# Side-chain choices in a minibinder against an LprI-domain protein

The target is a lysozyme inhibitor LprI N-terminal domain-containing protein from Enterobacterales, and the sequence used here may be just one domain of it.

Target sequence: MKTKIISFTLLMLLSFSGGAALNQNESKQLSDINSRSNNKVTDALKELDKAEVAQVDNNPEMKKQISDLRASWDVMINKKCQLETFESNGTDAKTADFNQCLAKEYLKETEYFNGMLP

The site combines helices with neighbouring loops, and offers nonpolar side chains alongside both acidic and basic ones. A 93-residue minibinder meets it mainly through the first of its three helices.

Starting design: SPIKDKIEELLKQLKIKKKLVEEIIEQAPPSAEIEALKKESEDLEKEIRKANKEIKKLMEETDDEEALQAAANFLQSLIQQLDALKQKVINAN

The two are predicted to dock like this:
């Protein structure tokens, strides 16, 4: 059986005994990061809702099509962000990574609705 | 196995430590020094992603304790590099 152990030659020079657990300050920093990332999503969704409402107000005859587009786009964003943050799964970094992806994608959707032509 | 459990924990800590560094760089006032540290962070992230993939595959393929201990040592060295990078950002701020 072929062993595919690659590129660890430099590793054999290091013999460390070190604690790698988060200290109290780092745990607080992580909590703050998660809180800020949640706020970014909430704020991005508020702006997206405003942009969608403005488009419906300007084009009431297209309300269903605008709503259907928003719903489909939000589903795509969730799938895209699950894919992009897959490597964070099972870690405490996932929440912030996922929220920051969502906020970025909702901004793009907001920019579309704000620039949409009839 | 205890060594594989240790490796899984180190991989989780690595992701969290990387996130911590990213955020203090994001909050720092822009400067040429901060931009250079951001570049170092991006390069280290590439190493971390590669290590995560290779070491997870190693854990699936072997129970060789010597190889797994070498992997754990390498992950510890990446964590130390992240801690040092964080300190550089703090000092540059």

All structures and binding effects here are computed rather than measured, so they may be mistaken. Each candidate is made from the best design so far, the incumbent, and compared with it.

## p.Lys6Tyr

What happens when p.Lys6Tyr puts an aromatic ring early in helix 1? By the model, binding is about as likely as before, and the starting design stays. The binder's Lys6 has no stable contact, and tyrosine only grazes the target's Gly19, probably too lightly to matter.

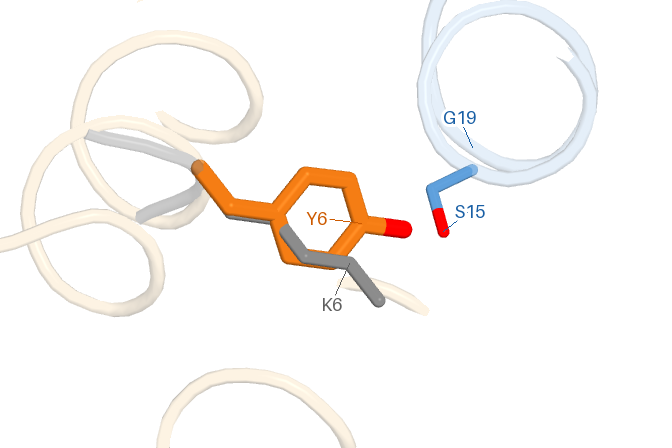
The p.Lys6Tyr mutation near target Ser15 and Gly19, with the old side chain overlaid in gray, the new one in orange and target residues in blue. These views use one predicted model apiece and draw its polar contacts as dashes; the text goes by what most predictions agree on, which may be fewer bonds.

## p.Ala67Ser

Does adding a hydroxyl in helix 3, through p.Ala67Ser, make a difference? The predicted chance of binding is essentially unchanged, so alanine remains. Neither side chain holds on to the target. Elsewhere, the binder's Gln13 loses its packing against target Ala20, at no evident cost.

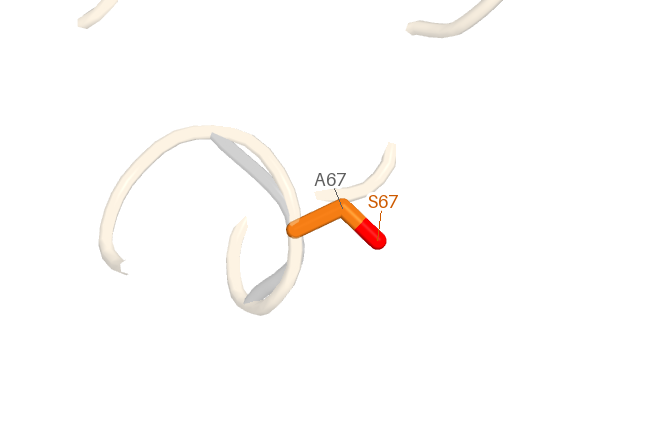
The p.Ala67Ser mutation, with no target residue close enough to draw.

## p.Gln76Glu

How does p.Gln76Glu, which turns an amide in helix 3 into an acid, fare? The model finds this candidate about as likely to bind as the incumbent, which keeps its place. Glutamine brushes the target's Ala20, whereas glutamate makes no lasting contact. The pose shifts, but that light touch appears dispensable.

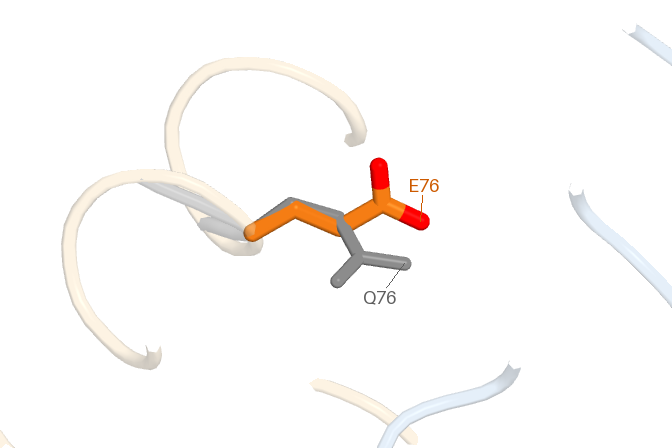
The p.Gln76Glu mutation, with no target residue within drawing range.

## p.Gln13Ile

What if p.Gln13Ile replaces a polar side chain in helix 1 with a branched hydrocarbon? The candidate is more likely to bind, by the model, and becomes the incumbent.

The binder's Gln13 rests against target Ala20 and hydrogen-bonds to the backbone of target Ala21. Isoleucine keeps the Ala20 contact and gives up the hydrogen bond, and the pose shifts. A nonpolar partner plausibly suits this alanine-bearing loop better: an amide must shed water to form an interface hydrogen bond, so its net contribution can be small.

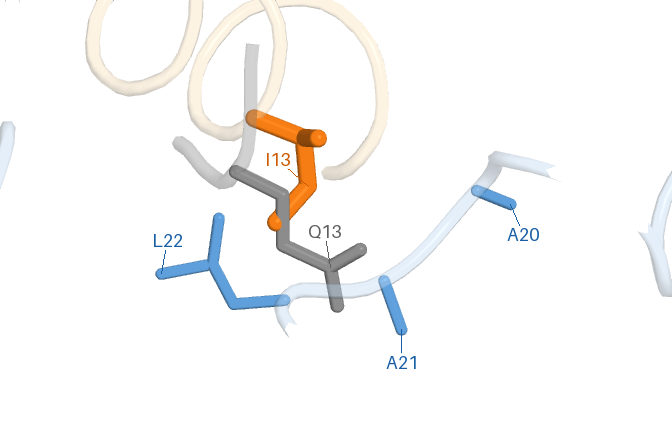
The p.Gln13Ile mutation beside target Ala20, Ala21 and Leu22.

## p.Gln76Ala

With Ile13 in place, what does trimming a helix 3 side chain by p.Gln76Ala do? It leaves the modelled likelihood of binding about level and is not kept. Glutamine skims the target's Gly19 and Ala20, while alanine has no steady partner. As with glutamate here, losing so faint a contact seems unimportant.

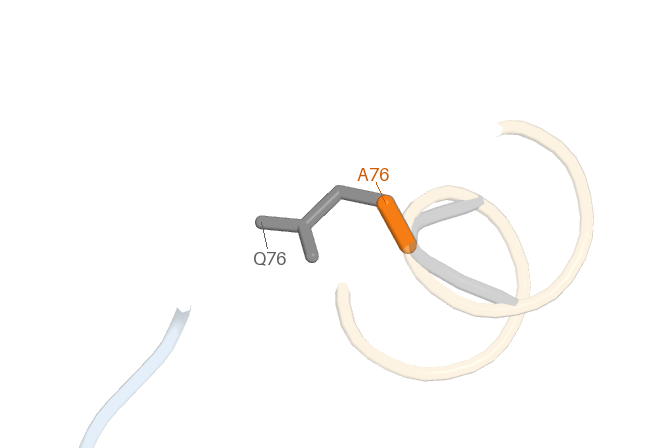
The p.Gln76Ala mutation, with no target residue near enough to show.

## p.Glu23Asp

Does it matter if p.Glu23Asp shortens an acid in helix 1 by one carbon? Yes, the model makes binding more likely, and Asp23 is carried forward with Ile13.

Both acids lie against the target's Ile33 and form a salt bridge with its Arg36, but the hydrogen bond moves from target Gln100 to target Gln29. The pose also shifts: binder Lys19 gains contact with target Ile33, while binder Lys15 leaves target Thr91. The shorter acid may let the helix settle more favorably without sacrificing the charge pair.

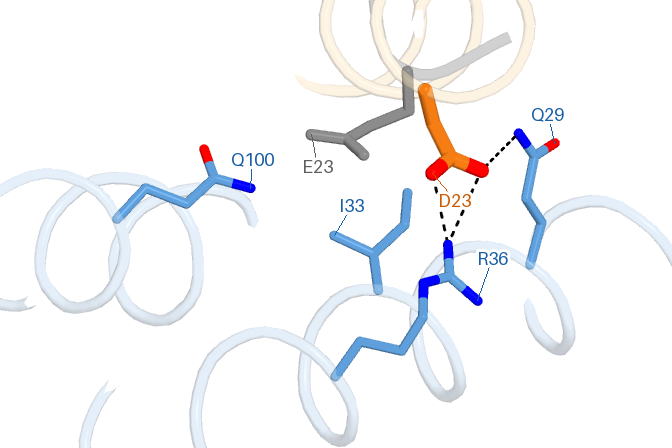
The p.Glu23Asp mutation among target Gln29, Ile33, Arg36 and Gln100.

## p.Lys19Leu

What follows when p.Lys19Leu exchanges a charge in helix 1 for a nonpolar side chain? Binding becomes far more likely, by the model, and Leu19 joins the incumbent.

Lysine touches the target's Ile33, forms a salt bridge with its Asp97 and hydrogen-bonds to its Gln100. Leucine surrenders both polar interactions and nestles against target Ile33, Ala93 and Ala96. These make a hydrophobic patch, and covering it with leucine probably repays more than pairing a flexible, partly dehydrated charge nearby. A salt bridge alone does not show that a residue suits its position.

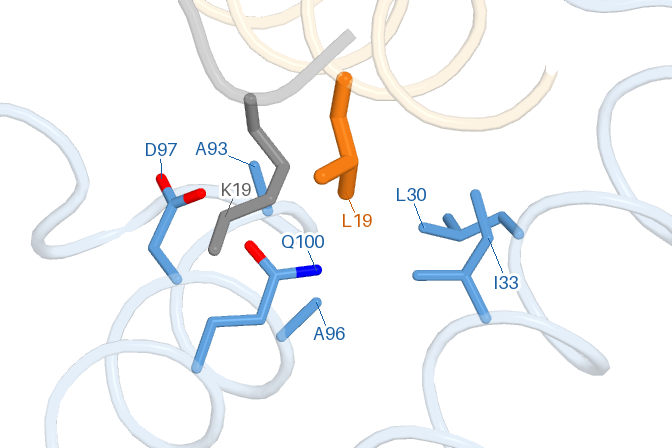
The p.Lys19Leu mutation with target Leu30, Ile33, Ala93, Ala96, Asp97 and Gln100.

## p.Lys6Tyr in a new background

How does p.Lys6Tyr behave now that the binder carries Ile13, Leu19 and Asp23? Again the candidate is predicted to be about equally likely to bind, and lysine stays. Where lysine has no regular partner, tyrosine lightly meets the target's Ser15 and Ala20, apparently burying too little surface to count.

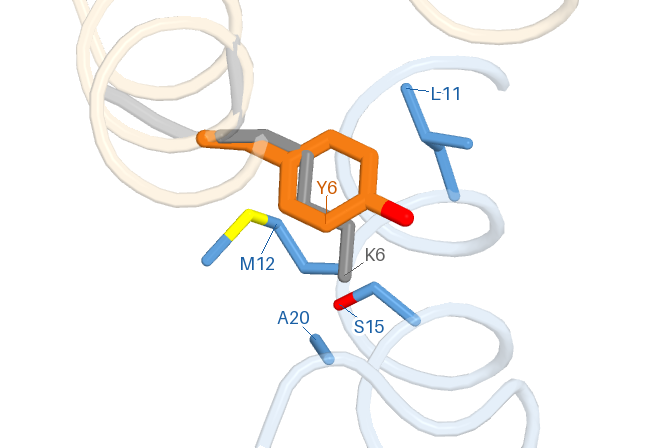
The p.Lys6Tyr mutation near target Leu11, Met12, Ser15 and Ala20.

## p.Asn73Glu

What comes of adding negative charge to helix 3 with p.Asn73Glu? The computed chance of binding hardly moves, and the incumbent stands. Neither asparagine nor glutamate engages the target consistently, so the new charge has no evident partner.

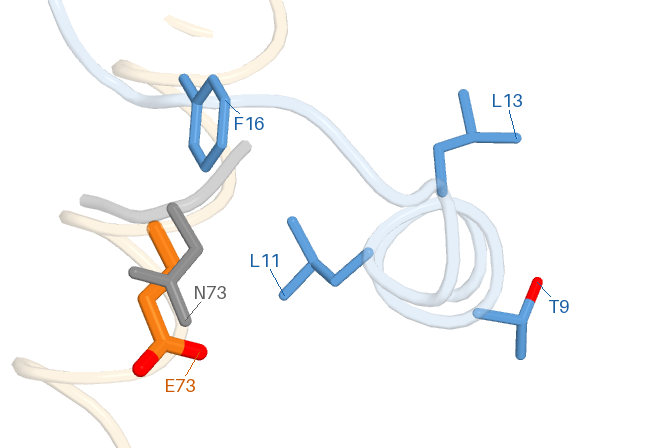
The p.Asn73Glu mutation with target Thr9, Leu11, Leu13 and Phe16.

## p.Lys12Met

What about removing another helix 1 charge, with p.Lys12Met? By the model, this candidate is less likely to bind, so Lys12 is retained.

Both side chains lean on the target's Thr91, and binder Lys15 even gains contact with target Ser88. The contacts therefore do not explain the decline. One possibility is that lysine's charge complements the target's acidic Glu87 and Asp92 from a distance.

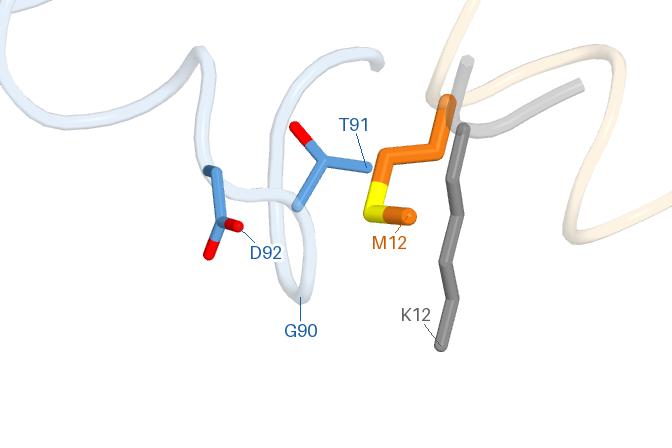
The p.Lys12Met mutation beside target Gly90, Thr91 and Asp92.

## p.Gln69Met

And how does methionine fare in helix 3, as p.Gln69Met? The model rates binding about as likely either way, and glutamine is kept. Its glancing contact with the target's Phe16 disappears, and methionine, though chemically suited to an aromatic neighbour, establishes none of its own.

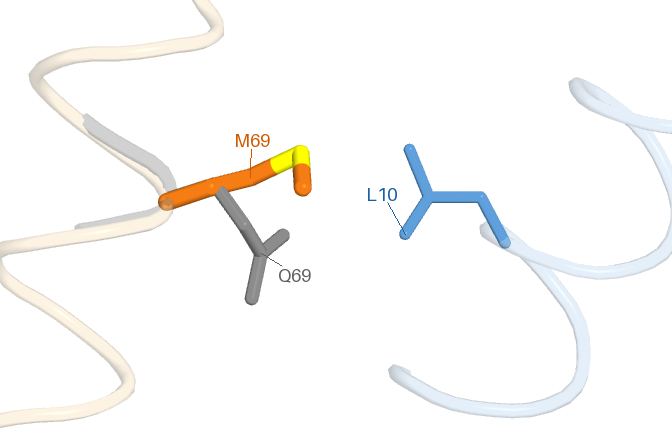
The p.Gln69Met mutation near target Leu10.

## p.Glu54Trp

Does a large aromatic ring in helix 2, from p.Glu54Trp, alter the picture? The candidate is no more or less likely to bind in the prediction, and it is set aside. Neither residue maintains contact with the target, so tryptophan presumably has nothing there to bury itself against.

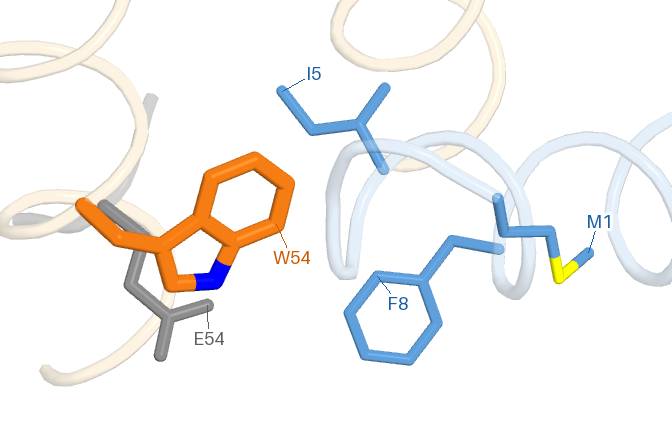
The p.Glu54Trp mutation with target Met1, Ile5 and Phe8.

## p.Phe74Tyr

What does p.Phe74Tyr do by adding a hydroxyl to a ring in helix 3? The modelled odds of binding stay much the same, and phenylalanine remains. Neither ring has a persistent target contact, and the hydroxyl finds no steady hydrogen bond across the interface.

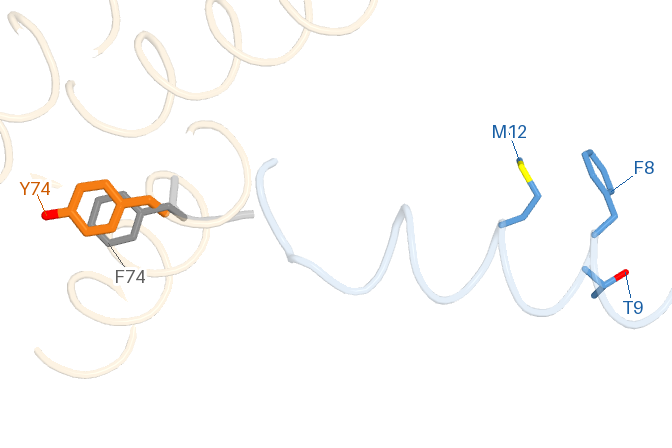
The p.Phe74Tyr mutation with target Phe8, Thr9 and Met12.

## p.Gln80Leu

How does leucine serve farther along helix 3, in p.Gln80Leu? Binding is about as likely as with the incumbent, by the model, so the mutation is dropped. Neither glutamine nor leucine settles against the target here. Added hydrophobicity seems to need a matching surface, such as the one binder Leu19 finds.

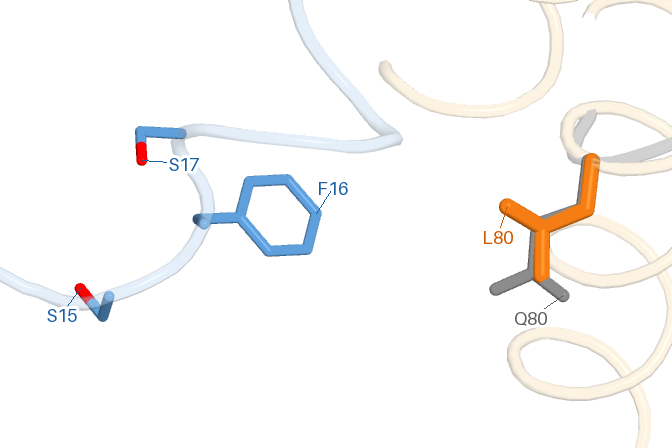
The p.Gln80Leu mutation near target Ser15, Phe16 and Ser17.

## p.Asp23Lys

What happens when p.Asp23Lys reverses a charge in helix 1? The model judges the candidate far less likely to bind, and Asp23 stays.

Lysine still reaches the target's Ile33, but loses aspartate's salt bridge to target Arg36 and hydrogen bond to target Gln29. It also brings positive charge close to target Lys40. The pose shifts, and binder Leu20 loses both its backbone hydrogen bond to target Gln29 and its contact with target Leu30. The salt bridge from the binder's own Glu26 to target Lys40 goes too. A charge mismatch at this basic patch probably unsettles the surrounding stretch of interface.

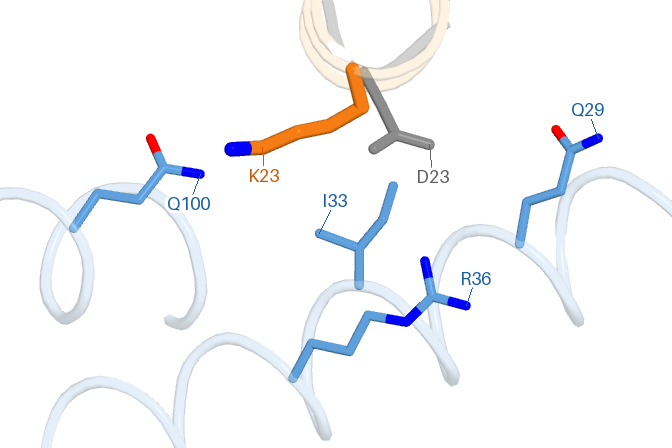
The p.Asp23Lys mutation among target Gln29, Ile33, Arg36 and Gln100.

## p.Ile16Val

What is the effect of p.Ile16Val, which takes one carbon from a branched side chain in helix 1? This candidate is more likely to bind, according to the model, and replaces the incumbent.

Valine meets the same target residues as isoleucine, namely Leu22, Leu30 and Asp92, so its own contacts offer no clear explanation. Binder Lys15 does regain contact with target Thr91, which suggests that the smaller side chain lets the helix sit more snugly against that loop.

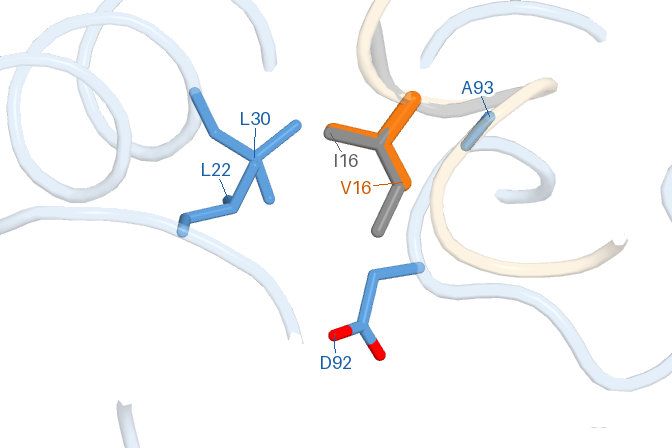
The p.Ile16Val mutation with target Leu22, Leu30, Asp92 and Ala93.

## p.Gln13Ile/p.Ile16Val/p.Lys19Leu/p.Glu23Asp

The best design of the series carries these four mutations, all in helix 1. By the model, it is far more likely to bind than the starting design, and its interface is predicted with confidence.

Final design: SPIKDKIEELLKILKVKKLLVEDIIEQAPPSAEIEALKKESEDLEKEIRKANKEIKKLMEETDDEEALQAAANFLQSLIQQLDALKQKVINAN

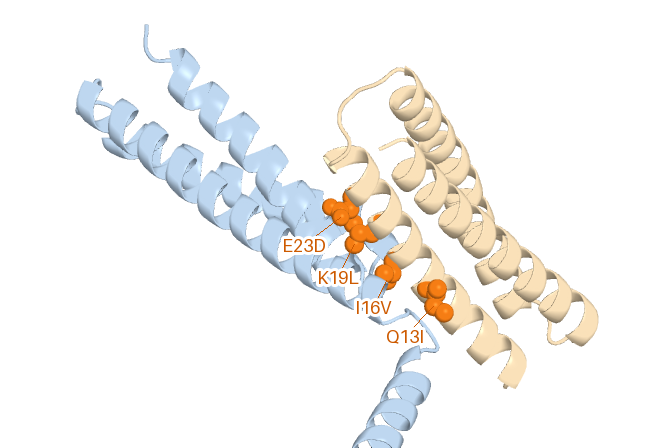
The final complex, with the target in pale blue, the binder in pale orange and the side chains that differ from the start as orange spheres.

## What this target wants from a binder

The predictions favor a helix with a nonpolar face flanked by matched charges. On that face, binder Ile13 meets target Ala20, the compact Val16 fits against target Leu22 and Leu30, and Leu19, the largest gain, covers target Ile33, Ala93 and Ala96. Binder Leu20, never varied, lies along target Glu26, Gln29 and Leu30.

At binder position 23, the model prefers a short acid facing target Arg36, and at position 12 it prefers lysine to methionine. Salt bridges also link binder Lys15 and Arg49 to target Glu87, binder Lys17 to target Glu26, and binder Glu26 to target Lys40, though their individual worth is untested.

Mutations at positions with little or no target contact leave predicted binding about the same. What the predictions argue against is lysine over the hydrophobic patch at binder position 19, giving up Lys12 for methionine, and placing a positive charge at position 23, near the target's Arg36 and Lys40.